# Reading the interface of a minibinder for a Rhodococcus DUF664 protein

The target is a DUF664 domain-containing protein from Rhodococcus, possibly one domain of a longer chain. Its binding site is a largely hydrophobic surface of helices and loops, bordered by charged residues.

Target sequence: MMVGSFDVGLADERTQLDAFVEEYRSDLEVVLDGLTEEQACRRLVPSATTLLGLVKHVTWMQRVWFEECIGGTSRLELGLVQSPEESFRLDAADTVSTVMESYRVACESARTLVN

Starting binder, 88 residues: DDDELQRLLLSALRGTVMLFLMMMLWVPEEDEEVVEEAEEMIEEVLKIDNDEDMLALWDRIRKRQDKVLKRRRRRRRRGRRERKRERR

Computed backbone of the complex, before any changes:
């Protein structure tokens, strides 16, 4: 299995994972830059997945993983929907600006909880 | 136009999948089998270069996500009970 050769005796496997997590957080932080609201909501594939919906979903995913599972605050108390499928659904309050703000807040919350 | 937005979508999908898989590996209480599966999926993600295959992999991973989150909630609840016992 390829994974075994990845372990190269680094004492800081957690540090490497943190760096990868931060890299992908940064990639997603800029993905909506320069898009109009219509572009962010445009259907580009046969599924209902949109760029804006995906960032909203990732925000939900991070809050569930870190704020609920690690931090101990239930999804109900956080005001979060219960399923991954529901987390993609857009409503009137969801704009590029509001979704990216929530994304940034979720990223910072996650960082705080694991340090 | 649509081509550029589709490229962004593929990039965003890849970032989403990789972030999830890194988070699965990041959590210290996972079974060896879960860790091994996540590492195999990372290798698969790195080979995918189109939206259709990435969406198919994402669908598989979403099913996995729910199982991992349920396990996390159960262990969090046990840890809280244990701390209460120790504080007595």
């Amino acid at each position: 299995m390829m994974v075994g050769s990845f372990d190269v005796g680094l004492a800081d496997e957690r540090t490497q994972l943190d760096a990868f997590v931060e890299e992908y957080r940064s990639d997603l932080e800029v993905v909506l830059d320069g898009l109009t609201e219509e572009q962010a909501c445009r259907r580009l594939v046969p599924s209902a997945t949109t760029l804006l919906g995906l960032v909203k979903h990732v925000t939900w995913m991070q809050r569930v993983w870190f704020e609920e599972c690690i931090g101990g605050t239930s999804r109900l108390e956080l005001g979060l929907v219960q399923s991954p499928e529901e987390s993609f659904r857009l409503d009137a309050a969801d704009t590029v600006s509001t979704v990216m703000e929530s994304y940034r807040v979720a990223c910072e919350s996650a960082r705080t909880l694991v340090n | 136009d649509d081509d550029e937005l589709q490229r962004l979508l593929l990039s965003a999908l890849r970032g989403t999948v990789m972030l999830f898989l890194m988070m699965m590996l990041w959590v210290p209480e996972e079974d060896e089998e879960v860790v091994e599966e996540a590492e195999e999926m990372i290798e698969e993600v790195l080979k995918i270069d189109n939206d259709e295959d990435m969406l198919a992999l994402w669908d598989r991973i979403r099913k996995r996500q729910d199982k991992v989150l349920k396990r996390r909630r159960r262990r969090r609840r046990r840890g809280r009970r244990e701390r209460k016992r120790e504080r007595r």

All structures and effects here come from computation, not from experiment. Each variant is built on the incumbent, the best design so far, and compared with it. Substitutions are always in the binder, whose first and third helices provide most of the interface.

## 1. Gln65Asp

What is the expected affinity change for Gln65Asp?

Result: A decrease. Gln65, in the third helix, rests against target Met61. The shorter, charged aspartate finds no lasting partner and probably suits this nonpolar neighborhood poorly. The starting design remains the incumbent.

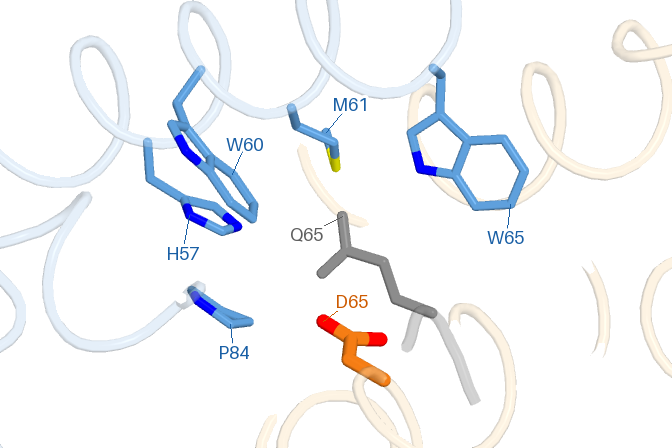
Gln65Asp near target Met61 and Trp65, with the old side chain gray, the new one orange and target residues blue. These views use one predicted model apiece and draw its polar contacts as dashes; the text follows the consensus of the predictions, so the two can differ.

## 2. Leu9Tyr + Met18Leu + Leu25Asp + Leu69Tyr

If this variant were made, would it lose grip on the target?

Result: Yes, its predicted grip loosens greatly. Tyr9 gains a hydrogen bond to target Thr49, and Leu18 retains target Tyr24. However, Asp25 abandons target Leu17, Tyr69 leaves target Val64 and Trp65, and the binder shifts position. Lost hydrophobic packing may be responsible, but no substitution can be singled out.

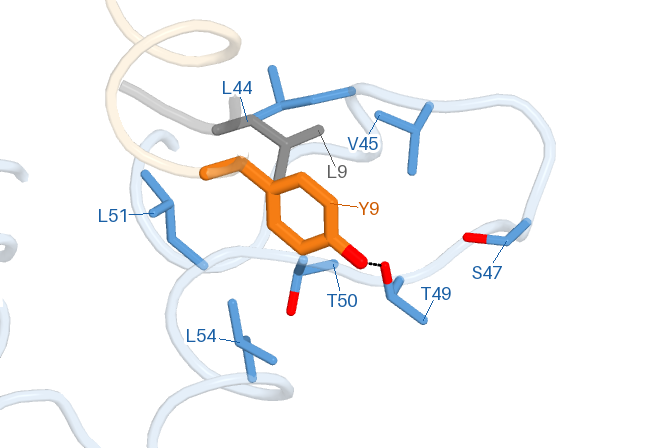
Leu9Tyr beside target Leu44, Val45, Thr49 and Leu51.

## 3. Trp26Leu

What is Trp26Leu likely to do to binding?

Result: Likely nothing, the prediction says. Trp26, ending the first helix, contacts target Arg14, Leu17 and Val114 and hydrogen-bonds to target Asp18. Leucine touches only target Arg14 and Phe66, so the contacts do not explain the tie. The incumbent stands.

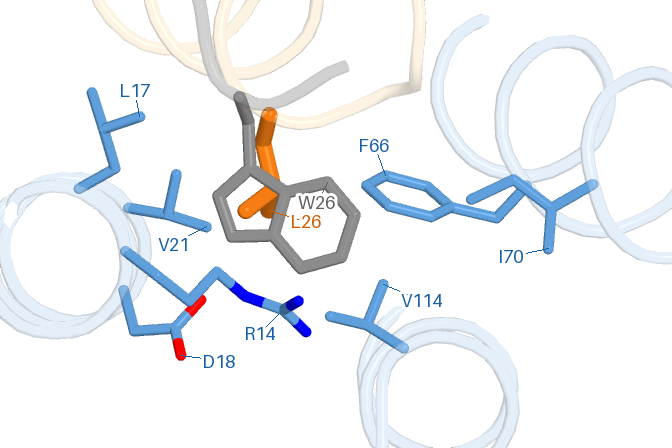
Trp26Leu among target Arg14, Leu17, Asp18 and Phe66.

## 4. Met23Arg + Glu43Ile + Arg62Met + Arg80Met

How is affinity expected to change with these substitutions?

Result: It falls. Arg23 gives up target Met61 and brings a positive charge close to target Arg25, a plausible but unproven cause. Met62 finds target Pro84, Met80 loses the hydrogen bond to the backbone of target Gly72, and Ile43 has no stable partner.

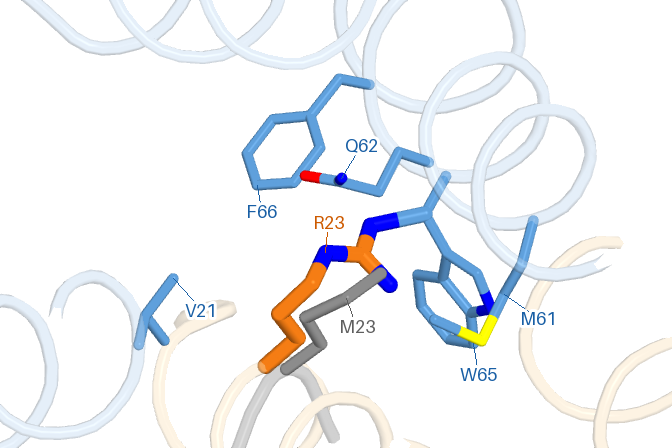
Met23Arg near target Val21, Met61, Trp65 and Phe66.

## 5. Trp58Phe

Would Trp58Phe cost the binder some grip?

Result: No, its grip is predicted to tighten. In the third helix, phenylalanine keeps tryptophan's contacts with target His57 and Phe88 and adds target Leu54. Binder Phe20 also reaches target His57 and Val58, suggesting that the smaller ring lets the helices settle more snugly. This variant becomes the incumbent.

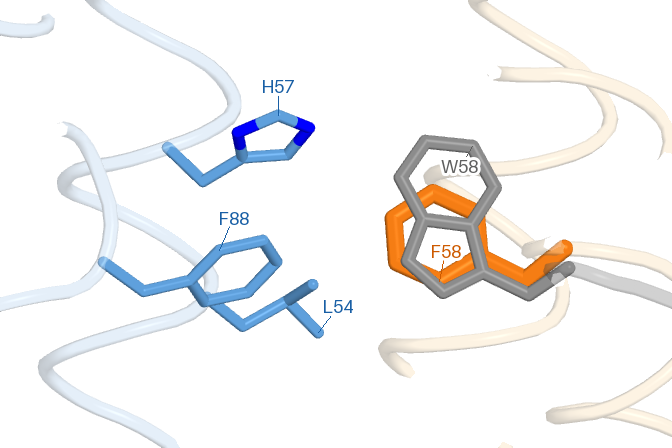
Trp58Phe beside target Leu54, His57 and Phe88.

## 6. Leu25Ile

What is Leu25Ile likely to do to binding?

Result: Little or nothing in the model. Both isomers lie against target Leu17, which apparently accepts either shape, although nearby contacts rearrange. Leu25 stays.

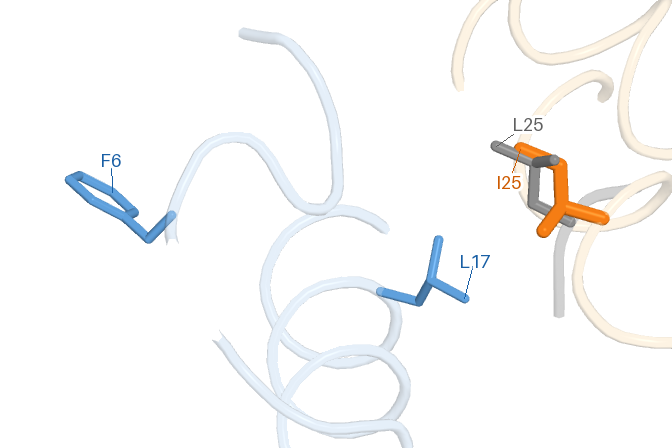
Leu25Ile near target Phe6 and Leu17.

## 7. Arg76Met

What affinity change is expected for Arg76Met?

Result: None to speak of. Arg76, far along the third helix, hydrogen-bonds to the backbone of target Cys69, while methionine simply leans on that residue. At this edge the two interactions seem interchangeable. Arg76 stays.

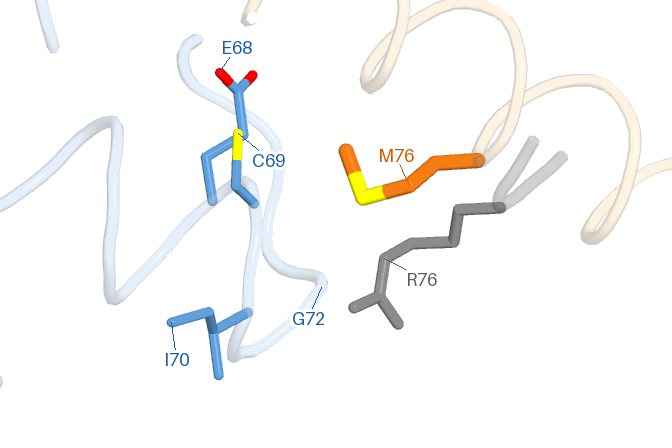
Arg76Met near target Glu68, Cys69 and Gly72.

## 8. Leu55Asn

If Leu55Asn were made, would the binder lose grip?

Result: Yes, a large loss is predicted. Leu55, in the third helix, covers Val45 on a target loop. Asparagine trades that contact for hydrogen bonds to target Ser47 and Thr49. Polar groups must shed water to form such bonds, which probably cannot repay the lost hydrophobic burial.

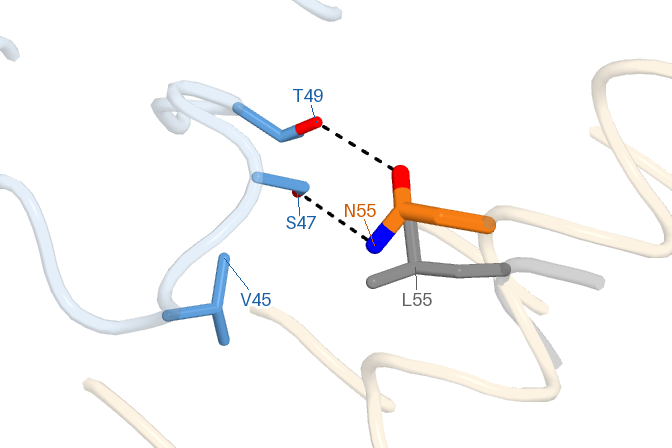
Leu55Asn beside target Val45, Ser47 and Thr49.

## 9. Asp2Gln + Glu39Ser + Phe58Leu + Leu69Ile

What are these substitutions likely to do to binding?

Result: Diminish it sharply, by prediction. Gln2 replaces the salt bridge to target Arg42 with a hydrogen bond, and position 39 stays unengaged. Leu58 and Ile69 both lose their hold as the binder shifts. Though still hydrophobic, they may have the wrong shapes; their separate effects are unknown.

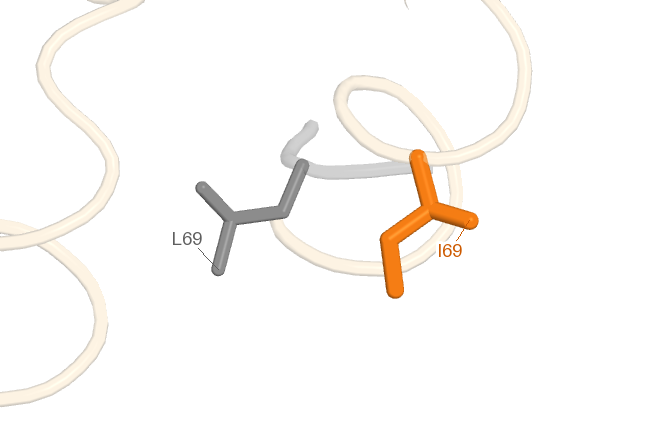
Leu69Ile, with the old binder laid onto the new pose and no target residue close enough to draw.

## 10. Asp2Met + Leu19Phe + Leu55Thr + Arg72Lys

What is the expected affinity change here?

Result: A large decrease. Met2 exchanges the salt bridge for contact with target Leu44, Phe19 adds target Gln62, and Lys72 moves from target Cys69 to Trp65. Thr55 only grazes target Val45. That echoes Leu55Asn, although the other substitutions may contribute.

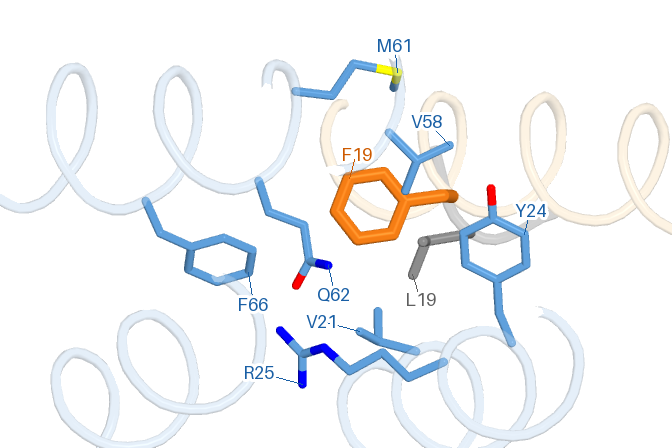
Leu19Phe among target Val21, Tyr24 and Gln62.

## 11. Leu9Asn + Leu19Met + Phe20Ile + Trp26Met

Would this variant lose its grip to any degree?

Result: Yes, the modelled grip loosens. Asn9 keeps target Leu44 but releases Val45 and Leu51, perhaps uncovering the loop's hydrophobic patch. Met19 spreads toward target Val58, Met61 and Gln62, Ile20 retains only target Met61, and Met26 touches target Leu17 and Phe66. The blame cannot be apportioned.

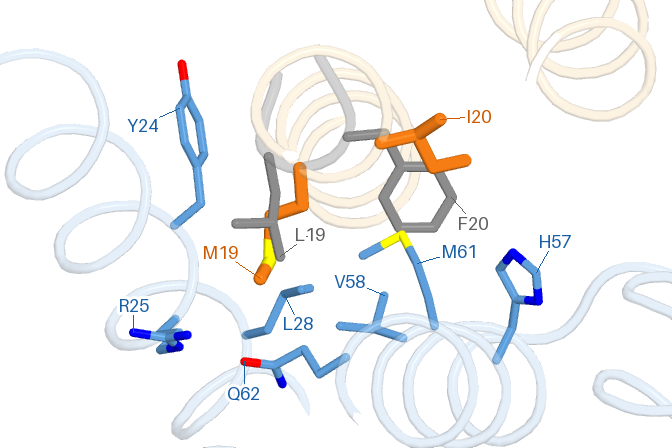
Leu19Met and Phe20Ile near target Tyr24, His57, Val58 and Met61.

## 12. Met18Val + Glu39Met + Leu69Tyr + Arg73His

What is this combination likely to do to binding?

Result: Likely diminish it greatly, the model says. Val18 retains target Tyr24, and Met39 remains unengaged. Tyr69 hydrogen-bonds to target Glu68 but loses Val64, while His73 forfeits the salt bridge to that glutamate. Leu69 has again been replaced in a much poorer variant, though never alone.

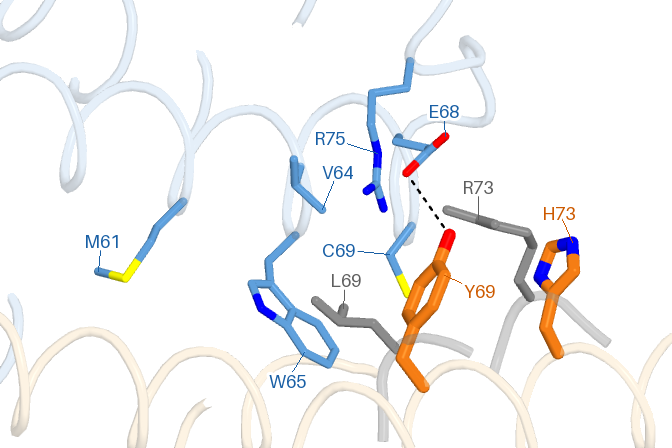
Leu69Tyr and Arg73His near target Val64, Trp65, Glu68 and Arg75.

## 13. Met23Ile

What affinity change is expected for Met23Ile?

Result: An increase. Met23, in the first helix, touches target Met61, Gln62, Trp65 and Phe66. Isoleucine keeps only the aromatic pair, while binder Gln65 gains a hydrogen bond to target Trp65. A compact, less flexible side chain may fit these rings at lower cost. This variant is the new incumbent.

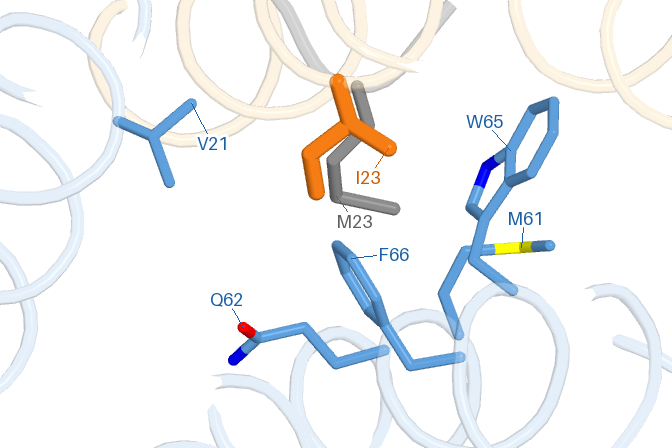
Met23Ile beside target Met61, Trp65 and Phe66.

## 14. Met18Leu + Phe20Tyr + Val27Arg + Arg76Gln

If this variant were made, would it lose grip?

Result: Yes, its computed grip weakens. Leu18 keeps target Tyr24, and Tyr20 hydrogen-bonds to target His57 but loses Val58. Arg27 leaves target Trp65, and Gln76 drops the bond to the backbone of target Cys69. Reduced nonpolar contact is one possible explanation.

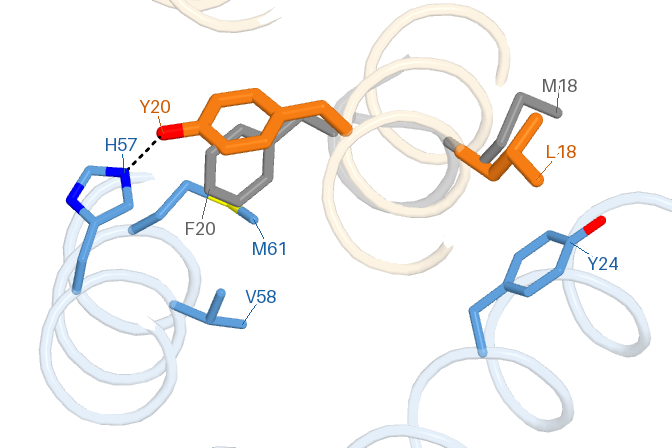
Phe20Tyr and Met18Leu near target Tyr24, His57, Val58 and Met61.

## 15. Asp1Ser

What is Asp1Ser likely to do to binding?

Result: Likely nothing, as modelled. Serine gives up a salt bridge to target Arg42, but an ion pair at a presumably exposed chain end may be worth little. Asp1 stays.

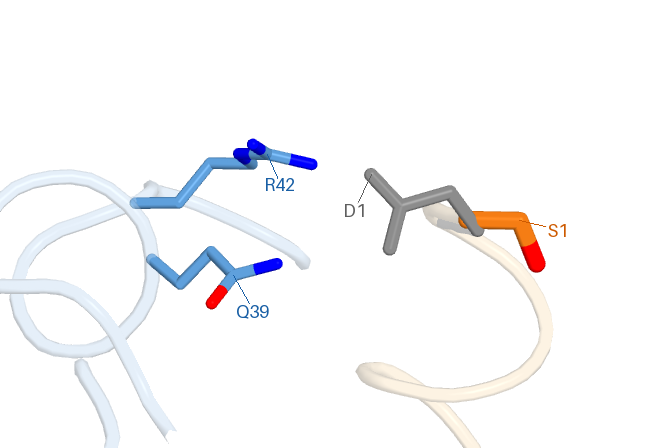
Asp1Ser near target Gln39 and Arg42.

## 16. Asp2Asn + Leu13Val + Phe20Ala + Asp51Leu

What is the expected affinity change for this set?

Result: An increase. Asn2 holds target Arg42 by a hydrogen bond instead of a salt bridge. Val13 and Ala20 withdraw, only brushing target Leu54 and Met61 respectively, while binder Ile23 gains target Met61. Binder Leu51 replaces a charge against target Val45 with a hydrocarbon, a sensible match, but no substitution can claim the credit alone. All four enter the incumbent.

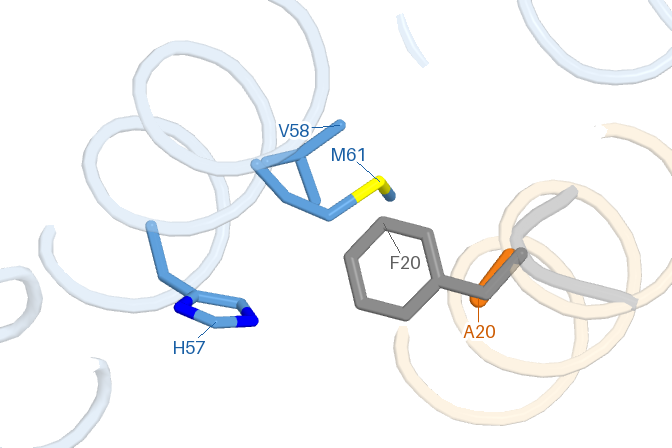
Phe20Ala near target His57, Val58 and Met61.

## 17. Leu5Ile + Thr16Ser + Leu25Ile + Leu51Phe

Would these substitutions cost the binder grip?

Result: Yes, a looser grip is predicted. Ile5 loses target Arg42, Ser16 loses target Val58, and Phe51 adds target Thr49. Binder Gln6 also loses its hydrogen bond to the backbone of target Leu44. Ile25 still meets target Leu17 and was neutral alone, so suspicion falls on the others.

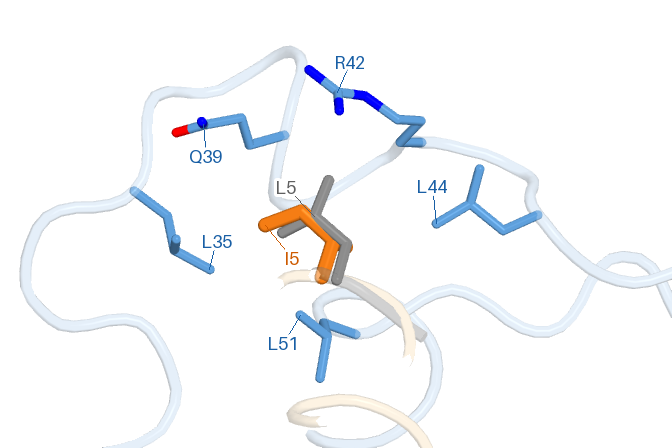
Leu5Ile near target Gln39, Arg42 and Leu44.

## 18. Trp26Leu

What is Trp26Leu likely to do to binding in the present incumbent?

Result: Again, no real change is predicted. Leucine keeps target Arg14 and Phe66 but loses Leu17, Ile70, Val114 and the hydrogen bond to Asp18. Tryptophan's broad reach evidently overstates its importance. The incumbent stands.

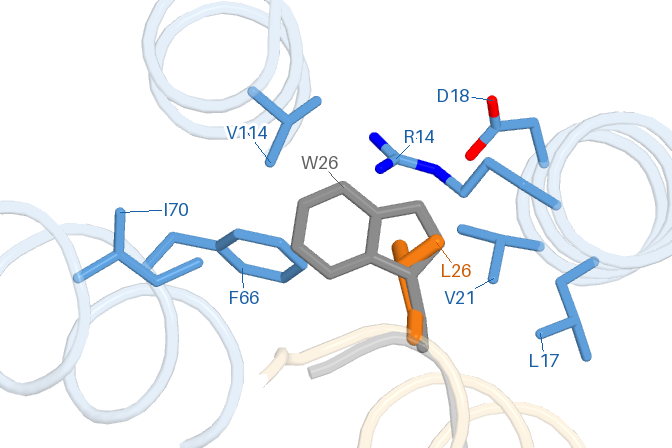
Trp26Leu among target Arg14, Asp18, Phe66 and Ile70.

## What this target wants

The best design carries Asp2Asn + Leu13Val + Phe20Ala + Met23Ile + Asp51Leu + Trp58Phe. It is predicted to bind far better than the start, with a confidently modelled interface.

Final sequence: DNDELQRLLLSAVRGTVMLALMIMLWVPEEDEEVVEEAEEMIEEVLKIDNLEDMLALFDRIRKRQDKVLKRRRRRRRRGRRERKRERR

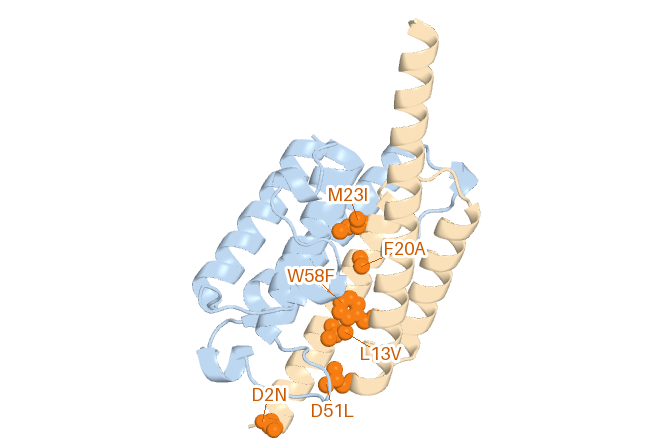
The final complex, with the target pale blue, the binder pale orange and side chains that differ from the start as orange spheres.

The predictions favor hydrophobic cover for the target loop around Leu44 and Val45, supplied by binder leucines 5, 9, 51 and 55. The evidence is clearest for Leu55. Along the target's helices, they favor binder Phe58 against Leu54, His57 and Phe88, and binder Ile23 against Trp65 and Phe66. Both outperform larger or more flexible predecessors. Binder Leu19 and Leu69 also look worth keeping, though they are tested only in combinations.

The predictions tolerate serine at binder position 1, isoleucine at 25, leucine at 26 and methionine at 76, and position 20 need not be large. They disfavor aspartate at 65 and, above all, trading hydrophobic packing at 55 for a polar side chain, even one that gains hydrogen bonds.